# Nanobody mutations against an oyster Sushi domain-containing protein

The target is a Sushi domain-containing protein from Ostreidae.

Target sequence, possibly one domain of the protein: MLLFRISRCPWFLITVLVPCYGSLKPGFSQLQRGHRLDRKLIQSFTEVSFLDCVTECMVTPRCKSVNYFKGANYCEINYENKTTAETNYMDSAGWVYSERGHWPKELAGACSNSTCEINQTCKHKRHSEDKFFECVLSDCGIPDQKGINLNTTRREDAIGIHRRIHASCAEGYSQSGSGQLICQSNGKWKYNSVCEDIDECLSNPCQNGGTCINNDGSYTCNV

Starting nanobody, numbered sequentially along its chain: EVQLVESGGGVVQPGRSLRLSCAASGFTISDYPMHWVRQAPGKGLEWIGNIKRDGRTYYNPSLKSLVTISRDDSTNTLYLQMNSLRAEDTAIYYCARDDDDDGSGLFDYWGKGTLVTVSS

The two are predicted to dock like this:
Amino acid sequence: MLLFRISRCPWFLITVLVPCYGSLKPGFSQLQRGHRLDRKLIQSFTEVSFLDCVTECMVTPRCKSVNYFKGANYCEINYENKTTAETNYMDSAGWVYSERGHWPKELAGACSNSTCEINQTCKHKRHSEDKFFECVLSDCGIPDQKGINLNTTRREDAIGIHRRIHASCAEGYSQSGSGQLICQSNGKWKYNSVCEDIDECLSNPCQNGGTCINNDGSYTCNV
Amino acid sequence: EVQLVESGGGVVQPGRSLRLSCAASGFTISDYPMHWVRQAPGKGLEWIGNIKRDGRTYYNPSLKSLVTISRDDSTNTLYLQMNSLRAEDTAIYYCARDDDDDGSGLFDYWGKGTLVTVSS
Repeated sequence: MLLFRISRCPWFLITVLVPCYGSLKPGFSQLQRGHRLDRKLIQSFTEVSFLDCVTECMVTPRCKSVNYFKGANYCEINYENKTTAETNYMDSAGWVYSERGHWPKELAGACSNSTCEINQTCKHKRHSEDKFFECVLSDCGIPDQKGINLNTTRREDAIGIHRRIHASCAEGYSQSGSGQLICQSNGKWKYNSVCEDIDECLSNPCQNGGTCINNDGSYTCNV
Repeated sequence: EVQLVESGGGVVQPGRSLRLSCAASGFTISDYPMHWVRQAPGKGLEWIGNIKRDGRTYYNPSLKSLVTISRDDSTNTLYLQMNSLRAEDTAIYYCARDDDDDGSGLFDYWGKGTLVTVSS
């Protein structure tokens, strides 16, 4: 039965020989009303519909989930989901949370088969040019410079182009800058804060003739 | 379990009319705003219109004179009537359920779509 009268196609026949078209699994988007993923933001968008919000996530390879506030037509796209950032998933009245994996990839259109890199986002071309999409920079990635502590990030902090993150220094490091990381238009972080290792060996902490070795963020006593 | 199954797509000649169907199961179609959305090859998604729980319809202004959305509560089916089809109407057509009472487009269920190809 290869005809497209799909509503009459028994599932067991389809799984053996030919896929059945026109059927969609229940709970496909699985909207989570009253929830939001906090402080894992790629980018935000104002004056957009929920469908626009989901689409921004679907065209951005790093995006794993969205937060949407209907009352302000406000969208946030996140680089984590509730499974990968469970402690950031919280009750938030008026918000809707949804995960990328609950939406069919075909909703991204031409972008569903794009080769955009993880730090890019796919944009549809408007006026029937020869290419139906292009890849543009989305974000600077998650900061990973040694000594940086991201537990002080603010709700509005984001990794997107022209966005910023407020970071602190991890234990064993001292701050020599403002603590702000700025995502530049070239996709690279500008580090206004520098976390420098504190040389604990200057206080002679080793006893019994041990040799102090300064490590990044710590020290070791060799005897 | 909620399902939406679009049908009625195919190859049609320019200037003809076509009616698409969306069979709903697992819920009563009149309890939710329902939408039609389409996606032309290589383009983004385009909202066509909706039908509210009370039966009022709203359309994309660029399509308003060419499309009509209706539903049949007795068969739990949503319809999209398209008239005077042109090549630019070639697209995959989706129906979607809105989880928001005022029809703002909080789509929680989405069909797999049906392909309409307009060519001579």

All structures here are computed, and the binding outcomes drawn from them are predictions, not measurements.

## Round 1: Y109S

Problem: What does Y109S do in the binder's CDR3 loop?

Solution: Computed binding goes down. Y109 only grazes target G27 and F28, yet with serine the model cannot place the binder reliably. The ring may support the loop's shape. Y109 stays.

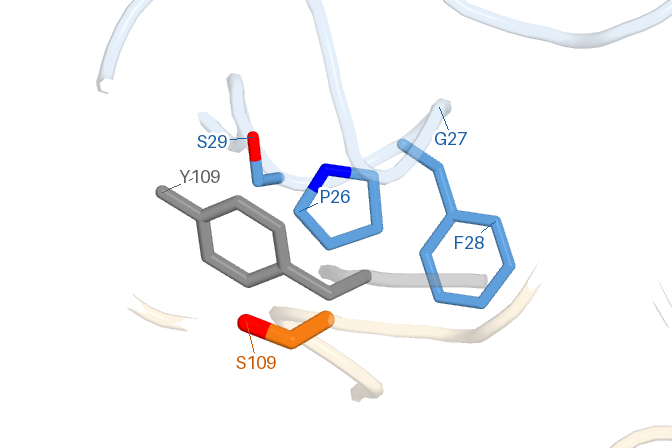
Y109S beside target P26, G27, F28 and S29, with the old side chain gray, the new one orange and target residues blue. Each close-up shows one of several predicted models, with close polar atoms joined by dashes; some don't hold up in repeat predictions, and the text doesn't count them.

## Round 2: D100L

Problem: How does D100L, a hydrophobic replacement in CDR3, fare?

Solution: It scores below the parent sequence. D100 lies against target K70 and forms a salt bridge with it. Leucine is similar in size but uncharged, which may explain why the variant has no dependable docking position.

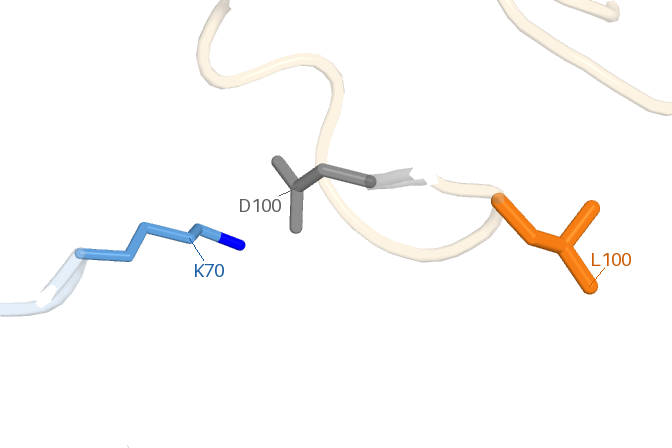
D100L near target K70, with the variant laid onto the earlier design's pose.

## Round 3: S104D

Problem: S104D adds a negative charge to CDR3. What follows?

Solution: The mutation is predicted to be damaging. S104 brushes target K70, so an acid might seem suitable, but the modelled complex becomes uncertain. Repulsion within a loop already carrying D99 through D102 is one possible cause.

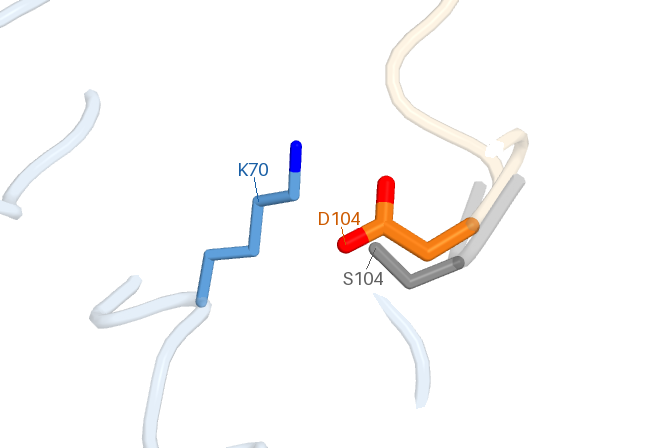
S104D beside target K70.

## Round 4: D100Y

Problem: What happens when D100Y puts an aromatic ring in CDR3?

Solution: The variant is less likely to bind, by the model, and has no settled placement. Tyrosine can form hydrogen bonds, but it lacks the charge that pairs D100 with target K70, probably sharing leucine's shortcoming.

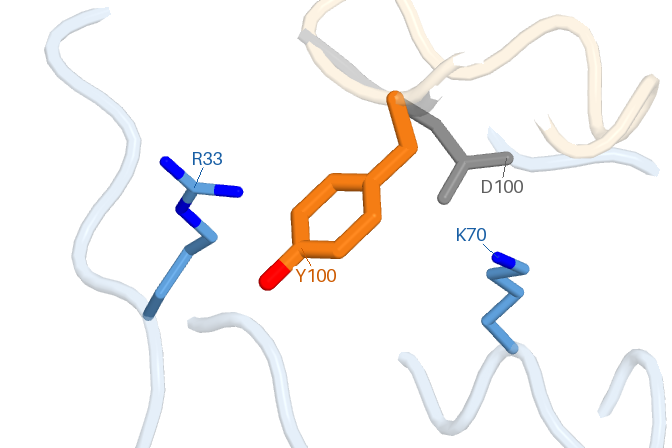
D100Y overlaid on the earlier design's pose, with target R33 and K70.

## Round 5: L106V

Problem: L106V shortens a CDR3 side chain. How does it compare?

Solution: It is a predicted loss. L106 rests against target F50 and Y68, while the valine variant finds no convincing fit. Valine may be too short to reach those rings.

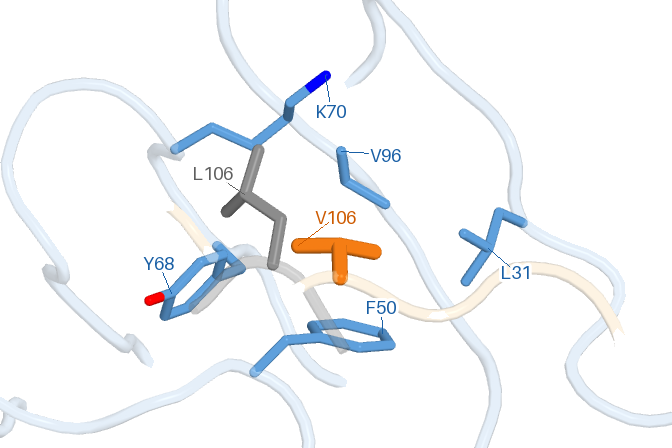
L106V among target L31, F50, Y68, K70 and V96.

## Round 6: G105W

Problem: What is the effect of G105W, from smallest residue to largest, in CDR3?

Solution: Computed binding falls. G105 makes only glancing contact with target F50 and L51, and with tryptophan the binder's position is unresolved. The ring may crowd the interface, or the loop may need glycine's flexibility.

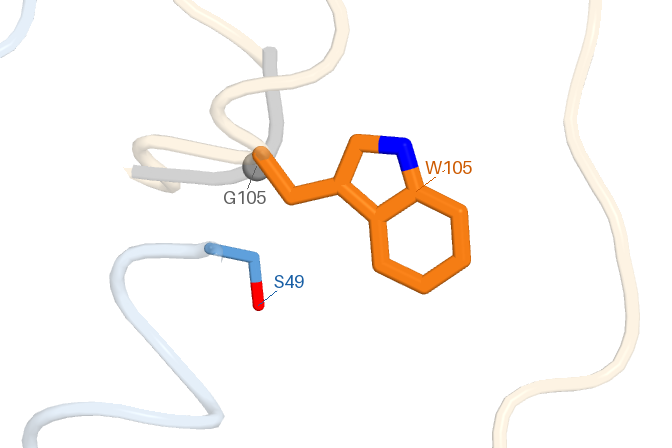
G105W beside target S49.

## Round 7: L106I

Problem: L106I changes shape while preserving size. Does that matter?

Solution: Yes, the variant scores below the parent sequence. Leucine's fit against target F50 and Y68 gives way to an uncertain complex. Isoleucine and valine both branch next to the backbone, suggesting that this position needs leucine's shape as well as its hydrophobicity.

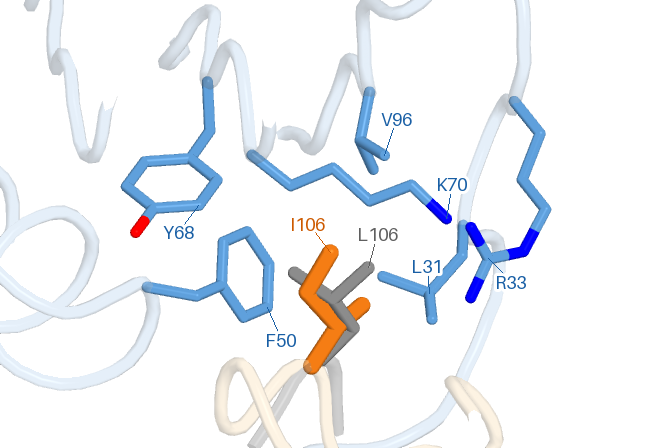
L106I among target L31, R33, F50, Y68, K70 and V96.

## Round 8: D99R

Problem: D99R reverses a charge in CDR3. What is the outcome?

Solution: The model predicts a loss. D99 holds target R33 through a salt bridge and a backbone hydrogen bond. Arginine would set two positive charges together, a plausible reason that no reliable arrangement emerges. The starting design remains the parent sequence.

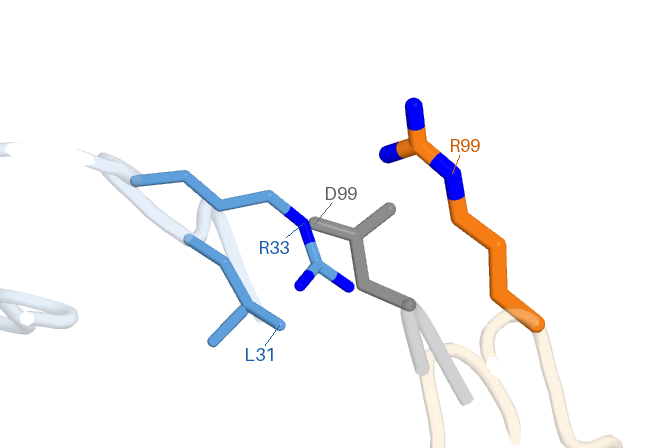
D99R near target L31 and R33.

## Round 9: F107I

Problem: How does F107I, trading a CDR3 ring for a branched chain, perform?

Solution: It brings a large predicted gain and becomes the parent sequence. Both residues contact target L51 and make a backbone hydrogen bond to target S29. Elsewhere, binder L106 now reaches target V96, while binder L45 leaves target L51. The smaller side chain may let the loop settle more snugly.

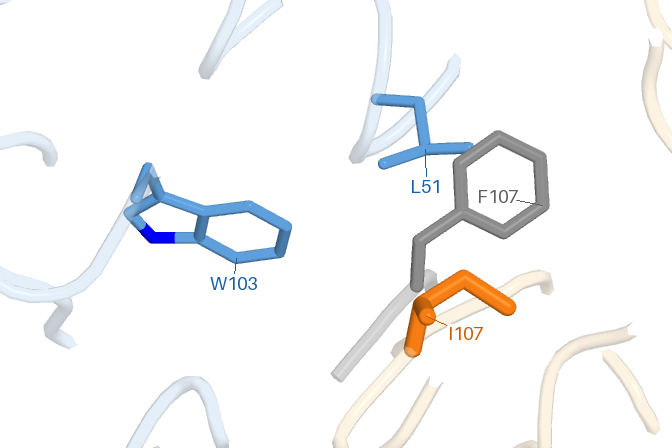
F107I with target L51 and W103.

## Round 10: G105M

Problem: With I107 in place, what does G105M do?

Solution: Computed binding goes down, so G105 stays. Methionine, like glycine, only skims target F50 and L51. Binder D102 pairs with target K70 and binder S104 gains a backbone hydrogen bond with target F50, but binder D100 and I107 lose their packing against target K70 and L51, respectively. As with tryptophan, added bulk may displace the loop.

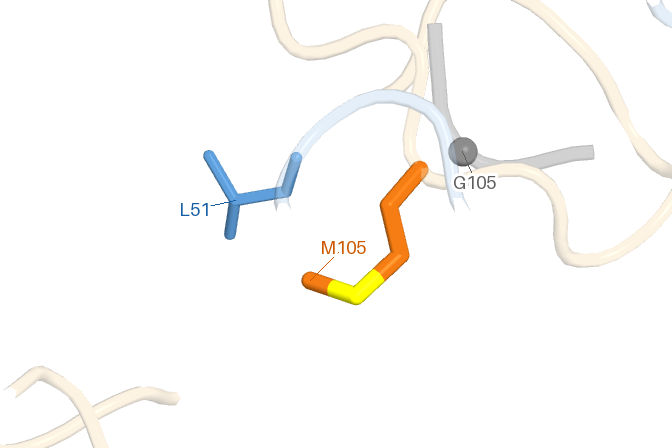
G105M beside target L51.

## Round 11: D100Y

Problem: How does D100Y fare in the parent sequence carrying I107?

Solution: It scores far below that parent. The acid that meets target K70 is removed, and the binder again lacks a trustworthy placement. Every substitution tried here points to a need for negative charge.

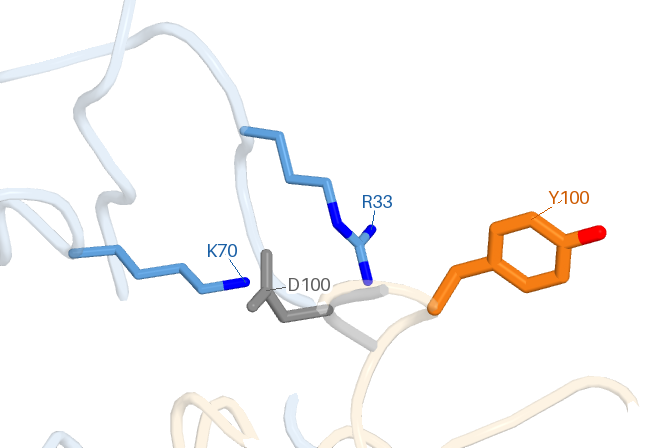
D100Y near target R33 and K70.

## Round 12: D101E

Problem: D101E lengthens a CDR3 acid by one carbon. What results?

Solution: The mutation is predicted to be advantageous and is carried forward with I107. Neither acid touches the target consistently. However, binder S104 now nestles against target K70, and binder D102 shows the salt bridge to K70 that comes and goes among these designs. The benefit may be indirect, through loop shape.

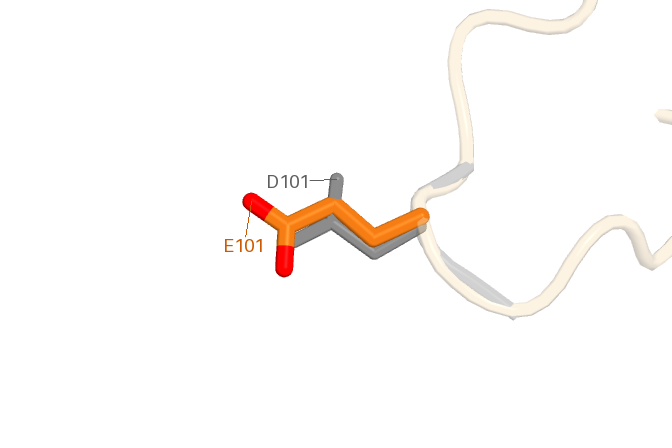
D101E, with no target residue close enough to draw.

## Round 13: I107F

Problem: What does I107F do now that the binder carries E101?

Solution: Computed binding drops sharply, and I107 is retained. Contacts from this position to target S29 and L51 persist. Binder L45 regains target L51, but binder L106 loses target V96 and binder W110 loses target L24. This largely mirrors round 9, suggesting that position 107 governs how its neighbours fit.

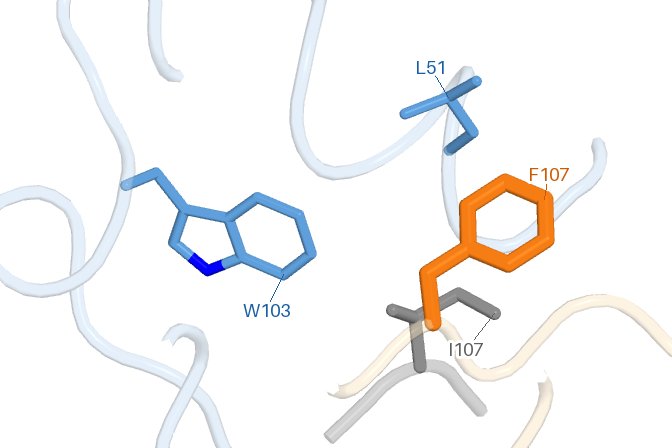
I107F with target L51 and W103.

## Round 14: D108N

Problem: D108N turns a CDR3 acid into an amide. How does it rank?

Solution: It is far less likely to bind, by the model. Asparagine keeps aspartate's backbone hydrogen bond with target S29 and its contact with L31, adding packing against target F28 and hydrogen bonds to S29 and Q30. Yet salt bridges vanish from binder D99 and D100 to target R33, and from binder D102 to target K70. Those pairings apparently outweigh the new local contacts.

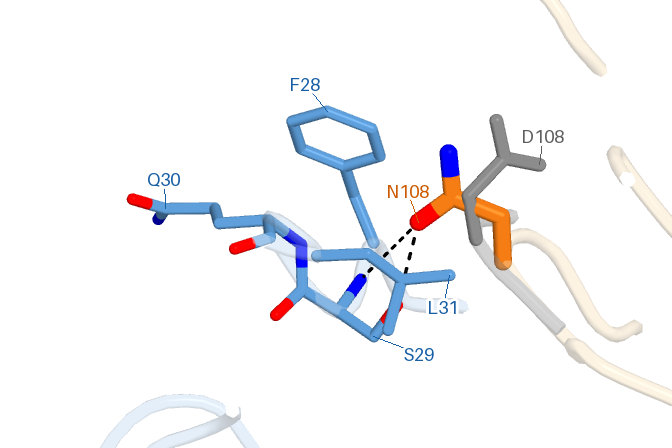
D108N beside target F28, S29, Q30 and L31.

## Round 15: D108G

Problem: What if D108G removes that side chain altogether?

Solution: The result is a large predicted loss. The backbone bond to target S29 survives, but contact with target L31 goes. Binder D99 and D100 lose their bridges to target R33, and binder I107 parts from target L51. Both replacements suggest that D108, which stays, helps organize the acidic loop.

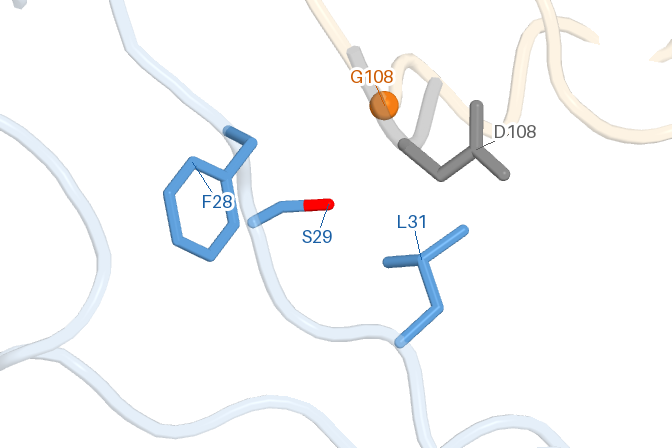
D108G beside target F28, S29 and L31.

## Round 16: Y58K

Problem: Y58K places a positive charge in the binder's CDR2. What happens?

Solution: Computed binding goes up, and K58 is kept. Neither tyrosine nor lysine has a lasting contact with the target, so the contacts do not explain this result.

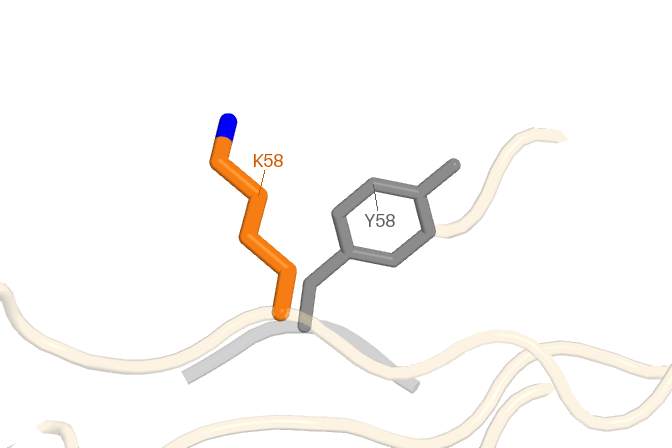
Y58K, with no target residue near enough to show.

## The resulting design

The best design combines F107I, D101E and Y58K. It scores far above the start, with a confidently predicted interface.

Final sequence: EVQLVESGGGVVQPGRSLRLSCAASGFTISDYPMHWVRQAPGKGLEWIGNIKRDGRTKYNPSLKSLVTISRDDSTNTLYLQMNSLRAEDTAIYYCARDDDEDGSGLIDYWGKGTLVTVSS

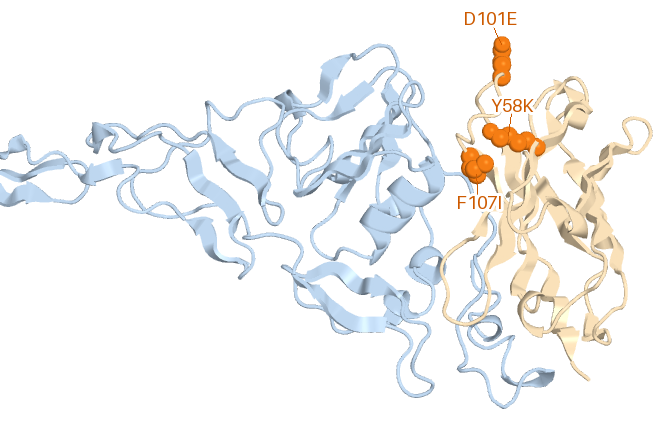
The whole final complex, with the target pale blue, the binder pale orange and side chains that differ from the start as orange spheres.

## What this target wants from a binder

The predictions favor an acidic CDR3 facing target R33 and K70. Binder D99, D100 and D102 supply the salt bridges, with apparent support from D108 and E101. Further along the loop, they favor leucine at 106 against target F50, Y68 and V96, and isoleucine at 107 against target L51. The backbones of binder I107 and D108 bond to target S29, while binder Y109 meets target F28.

The modelled interface also uses the framework, although no round tests those positions. Binder W110 lies against target L24, P26 through S29, W103 and P104. Binder P41, I92 and L115 offer hydrophobic surfaces to target W11, and binder Q39 and Y94 form hydrogen bonds to the target's backbone. Away from the contacts, the model prefers lysine to tyrosine at binder position 58.

The predictions disfavor removing the binder's acids at 99, 100 or 108, adding one at 104, enlarging G105, or shrinking Y109 to serine. They also distinguish between hydrophobic shapes, arguing against valine or isoleucine at 106 and phenylalanine at 107.